# Substitutions in a minibinder against CyaY

The target is the iron-sulfur cluster assembly protein CyaY from Serratia proteamaculans: MNDSEFHQLADQLMLNIEETLDDFDGDADIDYETNGGVMTLSFENGTKIVINRQEPLHQVWLATKTGGYHFNYRDGVWLCDRSDRAFYPLLSEAASAQAGEEVKFA

The starting design is a 94-residue minibinder: GLKKLILNKEEVKKFIEEAKKELPKEDVEKLKKYAKDAIVIDIEDGEVVMALFIEKKGKYSRVAAVILIDDNGYTASQEISKKIVEFIKKIAKQ

Modelled complex:
């Protein structure tokens, strides 16, 4: 994967998250901001989730209340480099726990 | 409310010199590796909740490490010791 391909895929990942949150119709107040390739989600309980791109590695990194995760793009899916976990299910699990209601990303 | 503390490159150098007096060598070397050009610290209601270690790559800045802090501890996007986290909290209160 070259840098241009990574940039497009990472942009799409970030846009998908933003659109999901913009369309979110639940009761939880989830704020997000994106700055310089870093997206921060802020939850009412004071916790955060950070998604940031790592251009030199062609990775997306995720930091949640439960840990930090590094994802490579493989066969149409962002996969954690240390486990079989996919990005969107992991983000959904973390966001749901931190929001206190189901928040689904796909 | 929300307060951001931003350490520029010169302030990061001073931050690392103070870290040398208190932290193990391995922790100081991680600070040097990740916090090359800036550190951004978010403070909510007097408590540090996030730190970003910033590296400048040509005309771009990127986040080399993220630390998220809450009542139960912390998580990070890199291997970061608790000693580094406590040092960040100490400096943010000065």
């Amino acid at each position: 994967m070259n840098d241009s391909e990574f940039h497009q895929l990472a942009d799409q990942l970030m846009l998908n998250i933003e659109e999901t949150l913009d369309d979110f119709d639940g009761d939880a107040d989830i704020d997000y901001e994106t700055n310089g390739g870093v997206m921060t989600l802020s939850f009412e309980n004071g916790t955060k989730i950070v998604i940031n791109r790592q251009e030199p590695l062609h990775q997306v990194w995720l930091a949640t209340k439960t840990g930090g995760y590094h994802f490579n793009y493989r066969d149409g899916v962002w996969l954690c480099d240390r486990s079989d976990r996919a990005f969107y299910p992991l983000l959904s699990e973390a966001a749901s726990a931190q929001a206190g209601e189901e928040v689904k990303f796909a | 409310g929300l307060k951001k503390l931003i350490l520029n490159k010169e302030e990061v150098k001073k931050f690392i010199e103070e870290a040398k007096k208190e932290l193990p060598k391995e922790d100081v070397e991680k600070l040097k590796k990740y916090a090359k050009d800036a550190i951004v610290i978010d403070i909510e209601d007097g408590e540090v909740v996030m730190a970003l270690f910033i590296e400048k790559k040509g005309k771009y800045s990127r986040v080399a490490a993220v630390i998220l802090i809450d009542d139960n501890g912390y998580t990070a996007s890199q291997e970061i010791s608790k000693k580094i986290v406590e040092f960040i909290k100490k400096i943010a209160k000065q």

The site lies mostly on the target's strands and adjoining loops. Target V38, V50, W61 and A63 offer nonpolar surface, K48 and K65 carry positive charge, and Q54, T64 and H70 provide hydrogen-bonding partners. All structures and binding outcomes here are computational predictions, and none has been measured.

Each round alters the working design, the best-scoring sequence up to that point, and is compared with it. Substitutions are always in the binder.

## Round 1: K25E, V28I and T75L

Binder K25 and V28 sit in helix 2 without lasting target contact. T75, on strand 5, hydrogen-bonds to the backbone of target T64 and rests against K65 and T66. What follows from K25E, V28I and T75L together?

Predicted binding is weaker, and no reliable complex emerges. Leucine lacks threonine's hydroxyl, a plausible cause, though the helix substitutions may contribute.

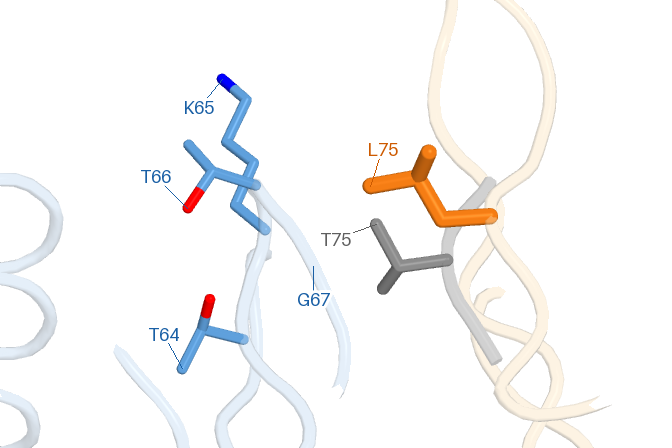
T75L beside target T64, K65, T66 and G67, with the old side chain gray, the new one orange and target residues blue. Only one of the repeated predictions is pictured each time, with dashes for its possible hydrogen bonds; some don't hold up in repeat predictions, and the text doesn't count them.

## Round 2: E44Y

Binder E44, on strand 2, forms a salt bridge with target K48. How does E44Y fare?

It scores below the working design, and its placement on the target is uncertain. Tyrosine cannot pair charges with lysine, and its ring may be hard to accommodate.

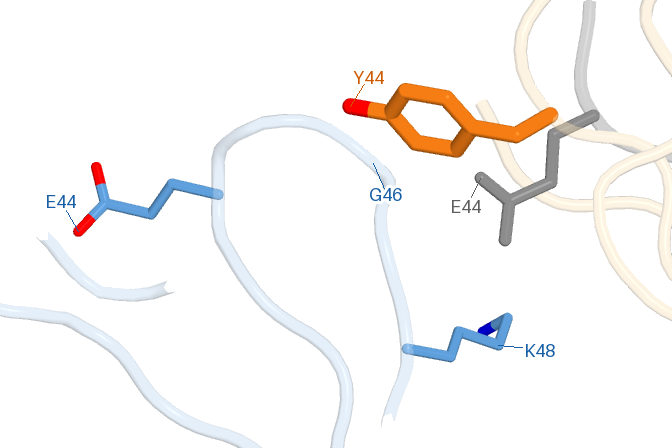
Binder E44Y near the target's own E44, G46 and K48.

## Round 3: L68I and S77E

On binder strand 4, L68 lies against target K48, V50 and A63. Binder loop residue S77 touches target W61 and makes a backbone hydrogen bond to H70. What do L68I and S77E do?

The pair weakens predicted binding and leaves no dependable pose. Either altered branching at 68 or a longer, charged side chain at 77 could disturb the fit.

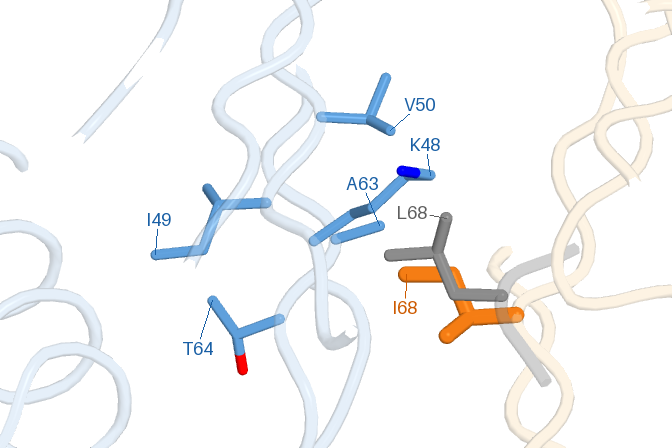
L68I among target K48, I49, V50, A63 and T64.

## Round 4: M50S, S61P and N72D

Binder M50, on strand 3, grazes target T40, K48 and V50. In the binder's loops, S61 has no lasting partner and N72 just reaches target K65. Where do M50S, S61P and N72D leave the design?

The variant scores above the working design and replaces it. Binder P61 meets target G36, D72 forms a salt bridge with target K65, and S50 makes no regular contact. Charge pairing and a stiffer loop may outweigh the loss of binder E44's bridge to target K48 and binder R62's hydrogen bond to target Q54, but no single substitution can be credited.

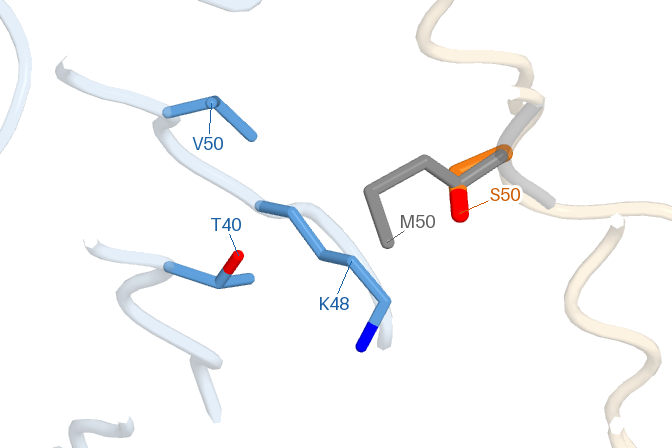
M50S opposite target T40, K48 and V50.

## Round 5: V49D and L68W

Binder V49, on strand 3, brushes target K48, while binder L68 contacts target K48, A63 and T64. What is the effect of V49D with L68W?

Predicted binding is about the same, so the working design stays. D49 pairs with target K48, and W68 lies against target T47, T64 and K65. Gains may be offset by losses, which include binder D72's salt bridge and T75's hydrogen bond.

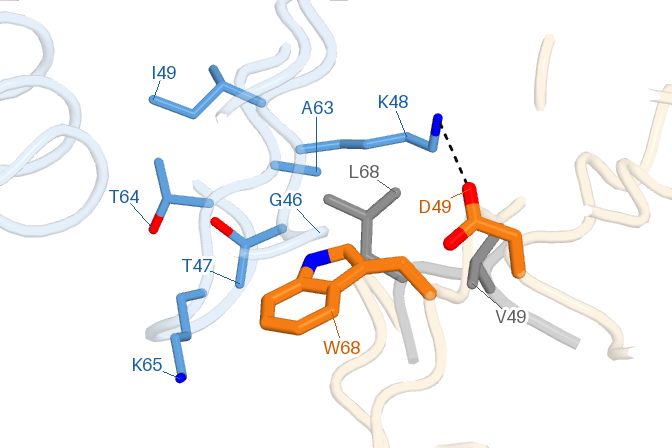
L68W and V49D with target residues including T47, K48, T64 and K65.

## Round 6: E44S and V66M

Binder E44 now has no steady partner, and V66, on strand 4, sits against target V50 and A63. How does a variant with E44S and V66M compare?

It scores far below the working design and cannot be placed reliably. Methionine may be too long for a space that suits valine, although the lost charge at 44 could also matter.

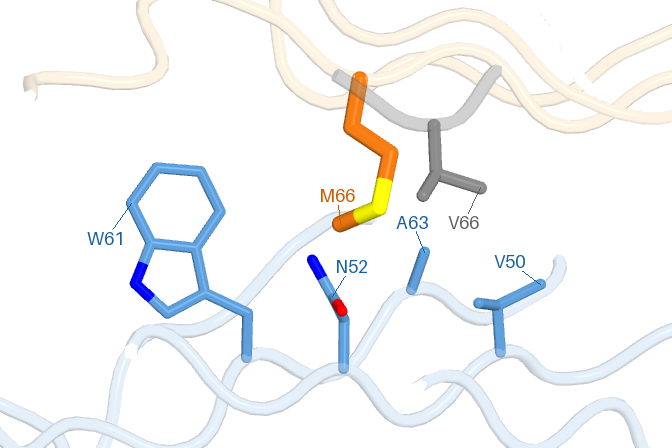
V66M facing target V50, N52, W61 and A63.

## Round 7: V66F and D72Q

Binder V66 covers target V50 and A63, and binder D72 pairs with target K65. What happens with V66F and D72Q?

Predicted binding is much weaker, with no trustworthy pose. Crowding at 66 would fit both this round and the previous one, but glutamine also gives up the charge facing the lysine.

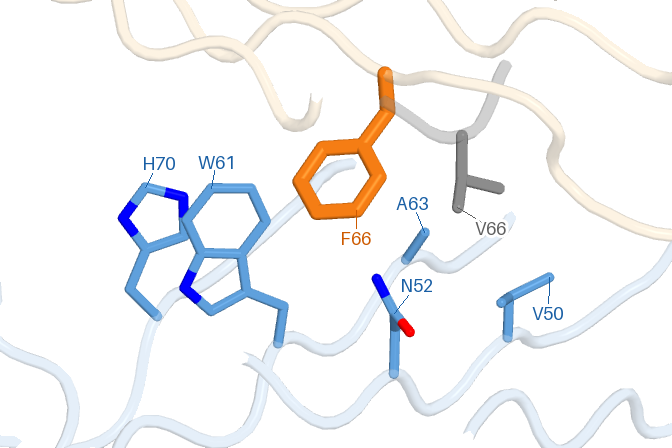
V66F with target V50, N52, W61, A63 and H70.

## Round 8: P61S and V63Q

Binder P61 touches target G36. On strand 4, binder V63 contacts target V38 and makes a backbone hydrogen bond to Q54. What comes of P61S and V63Q?

The variant falls far below the working design, and its docking is doubtful. A looser loop, a longer polar side chain beside the target's valine, or both may be responsible.

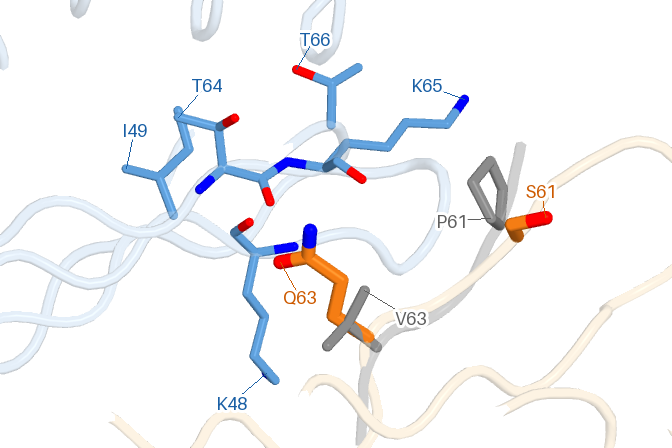
V63Q and P61S, with the old binder laid onto the new pose, near target K48, I49, T64, K65 and T66.

## Round 9: A64V and T75N

Binder A64, on strand 4, lightly touches target Q54 and W61. Binder T75 lies along target T64 through G67, hydrogen-bonded to the T64 backbone. How do A64V and T75N score?

They score far below the working design, giving no credible complex. Valine may crowd the strand, and asparagine, though polar, may not reproduce threonine's geometry.

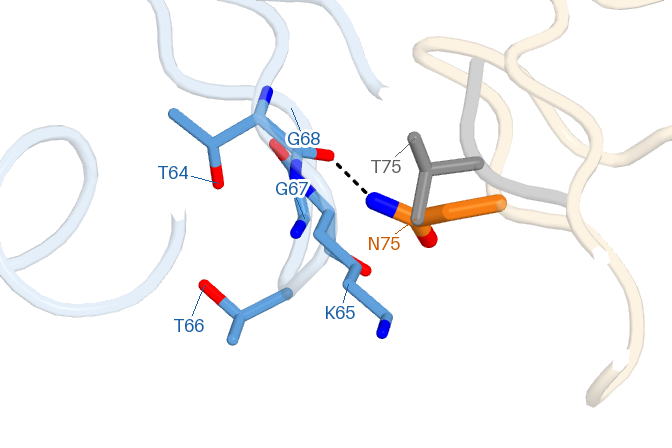
T75N alongside target T64 through G68.

## Round 10: T75Y

Binder T75 has those same contacts with target T64 through G67. What does T75Y do alone?

Predicted binding weakens. The pose is too uncertain to read, but a large ring probably fits this loop less well than compact threonine.

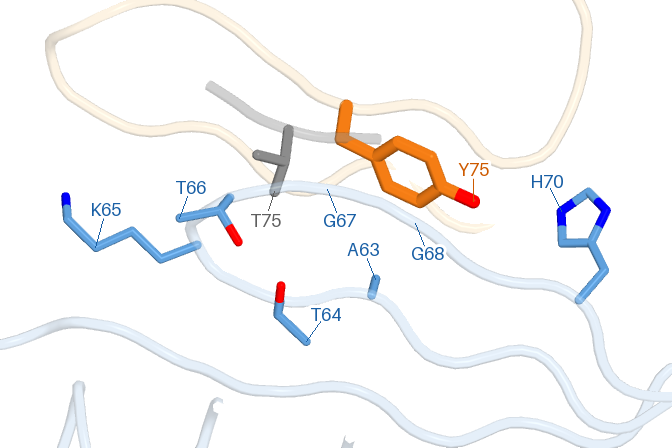
T75Y with target A63 through G68 and H70.

## Round 11: L68I

Binder L68 rests on target K48, A63 and T64. Does L68I, which only moves a methyl branch, matter?

It does: predicted binding is far weaker, and no reliable pose results. Size and hydrophobicity hardly change, so shape appears to be what counts.

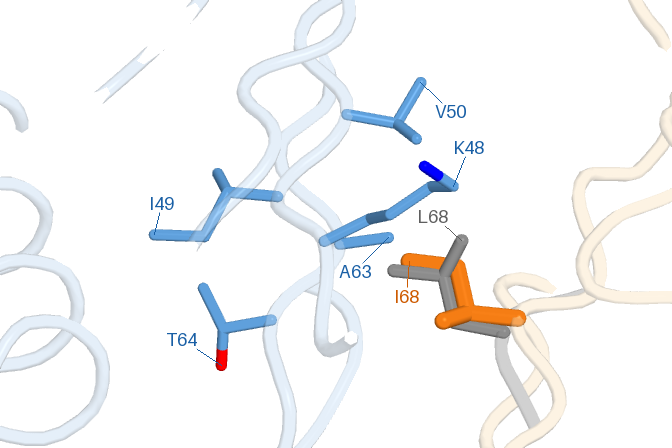
L68I against target K48, I49, V50, A63 and T64.

## Round 12: S50M and R62I

Binder S50 lacks a regular contact, while R62, on strand 4, leans on target P56. What results from S50M and R62I?

Predicted binding is stronger, and this becomes the working design. M50 reaches target T40, I62 keeps the contact with target P56, and binder E44 regains its bridge to target K48. Isoleucine may suit the nonpolar proline ring better than arginine does. Its share is uncertain, as is that of position 50, which has changed in both directions in improved variants.

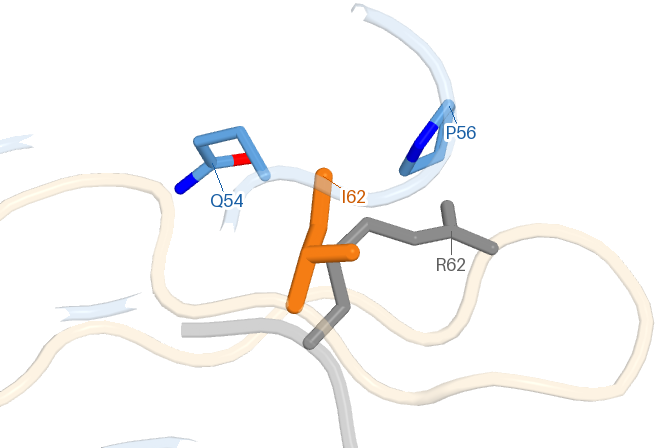
R62I next to target Q54 and P56.

## Round 13: T75Y

In the new working design, binder T75 still bonds to the backbone of target T64 and touches K65, T66 and G67. How does T75Y fare here?

It again scores below the working design. Y75 contacts target A63, G67 and G68 and hydrogen-bonds to the G68 backbone. Binder S77 loses its bond to target H70, and binder Q78 leaves target W61, suggesting that the ring displaces the neighboring binder loop.

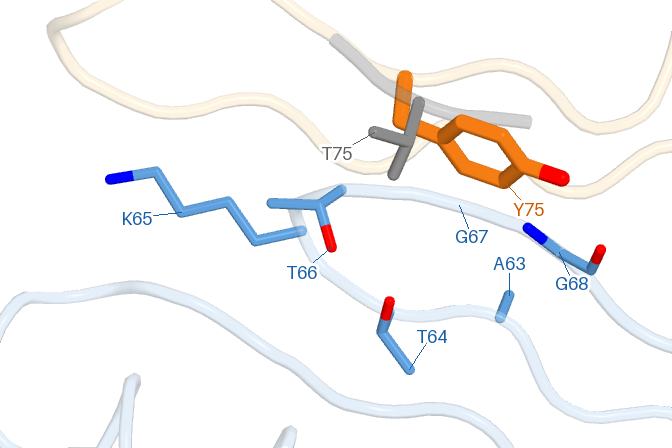
T75Y beside target A63 through G68.

## Round 14: A64G

Binder A64 makes only glancing contact with target Q54 and W61. What happens when A64G removes its methyl group?

Predicted binding is much stronger, and the substitution joins the working design. G64 only grazes target W61, while binder Y60 gains contact with target E55. These contacts hardly explain so large a change; glycine may let the strand relax or sit closer.

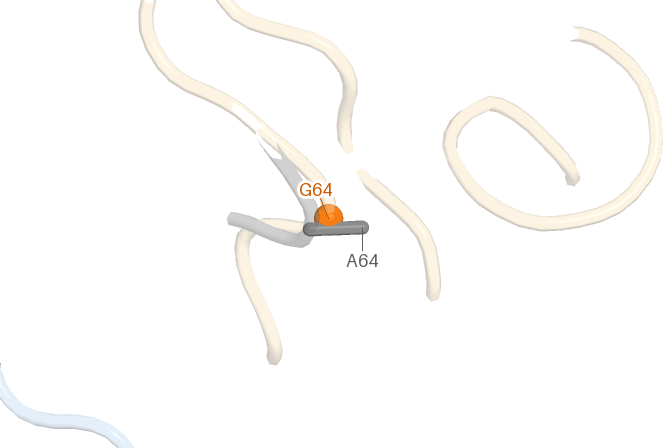
A64G, with no target residue close enough to be drawn.

## Round 15: I62S, T75F and S77D

Binder I62 touches target P56, binder T75 holds the backbone of target T64, and binder S77 has its backbone bond to target H70. What do I62S, T75F and S77D produce?

The result scores far below the working design. S62 only skims target R53 and P56, F75 shifts to target A63, G67 and G68, and D77 touches target W61. Both hydrogen bonds disappear, as do salt bridges from binder D70 and D72 to target K65. The cost may be spread across these losses.

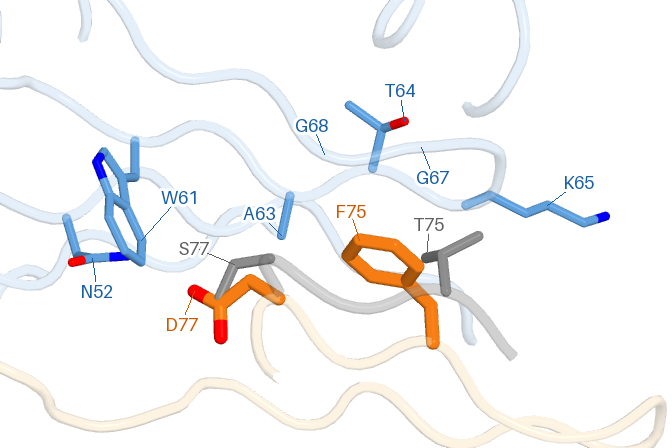
T75F and S77D with target residues including W61, A63, G67 and G68.

## Round 16: V63N

Binder V63 now engages the target through its backbone hydrogen bond to Q54. Does V63N make a difference?

Predicted binding becomes far weaker. N63 retains the bond, but binder M50 leaves target T40 and binder T75 leaves target K65, while other contacts appear. The local contacts offer little explanation. Valine favors strands and may support this one better than asparagine or the earlier glutamine.

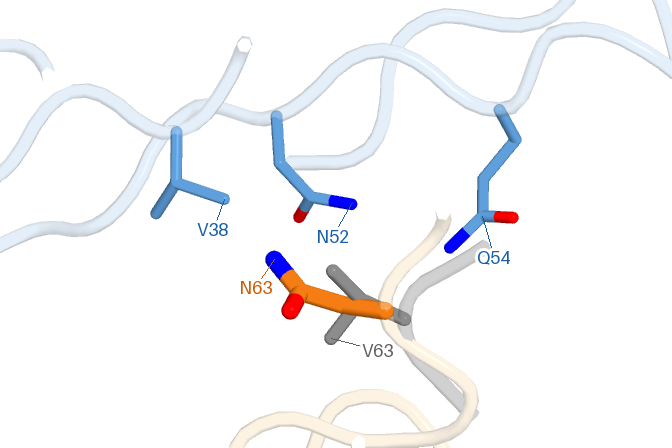
V63N near target V38, N52 and Q54.

## Round 17: Y60N and S77W

Binder loop residue Y60 lies against target H7 and E55, and binder S77 bonds to target H70. How do Y60N and S77W compare?

Together they score far below the working design. N60 keeps only target E55. W77 spreads over target N52, W61, L62, A63 and G68 and bonds to the L62 backbone, but the H70 bond is lost and binder T75 switches its bond from target T64 to K65. Tryptophan may unsettle its neighbors, though losing the tyrosine ring could matter as much.

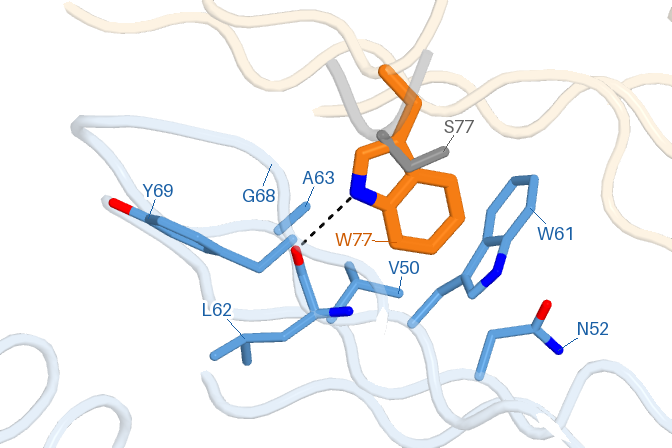
S77W among target residues including N52, W61, L62, A63 and G68.

## Round 18: E44Q, G64A and T75Y

Binder E44 pairs with target K48, binder G64 skims target W61, and binder T75 bonds to target T64. What follows from E44Q, G64A and T75Y?

Predicted binding drops steeply. Q44 has no lasting contact, A64 brushes target Q54 and W61, and Y75 bonds to the backbone of target G68 as binder S77 releases target H70. Earlier single substitutions favor glycine at 64 and threonine at 75, so both changes probably cost something, perhaps alongside the lost salt bridge.

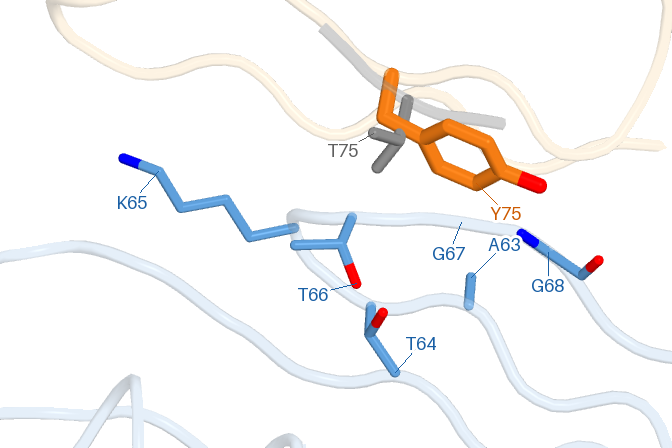
T75Y shown with target A63 through G68.

## Round 19: A65M and I88L

Neither binder A65, on strand 4, nor I88, in helix 3, keeps contact with the target. Do A65M and I88L affect the outcome?

The variant scores far below the working design. Neither new side chain engages the target, yet binder P61, L68 and T75 lose contact with target G36, T64 and K65, respectively. Altered packing within the binder may distort its binding face.

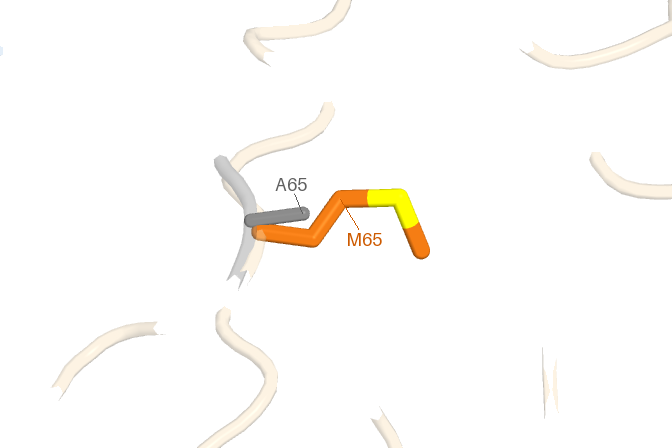
A65M, with no target residue near enough to be drawn.

## The final design

The best design comes from round 14 and scores far above the start, with a confidently predicted interface. It carries S61P, R62I, A64G and N72D, with methionine back at position 50: GLKKLILNKEEVKKFIEEAKKELPKEDVEKLKKYAKDAIVIDIEDGEVVMALFIEKKGKYPIVGAVILIDDDGYTASQEISKKIVEFIKKIAKQ

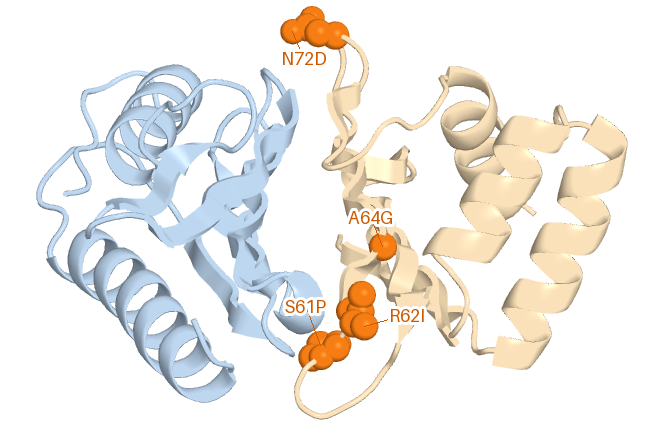
The whole final complex, with the target pale blue, the binder pale orange and side chains that differ from the start as orange spheres.

## What this target wants from a binder

The predictions favor a closely fitted, largely nonpolar strand 4: isoleucine at 62 against target P56, valine at 63 with its backbone bond to target Q54, glycine at 64 near target W61, valine at 66 over target V50 and A63, and leucine at 68 against target K48, A63 and T64. Single substitutions support the choices at 63, 64 and 68, whereas those at 62 and 66 rest on combined changes.

Around that strand, the favored design places acids opposite lysines, with binder E44 facing target K48 and binder D70 and D72 facing target K65. Small hydroxyl-bearing residues suit binder positions 75 and 77, preserving the hydrogen bonds to target T64 and H70. In the loop before strand 4, binder Y60 covers target H7 and E55, and binder P61 meets target G36.

The predictions argue against aromatic rings at binder 44 or 75, polar amides at 63 and isoleucine at 68, and more tentatively against added bulk at 64, 65, 66 or 77. Larger side chains can add contacts and still score lower, so a fit that preserves neighboring interactions is the better guide.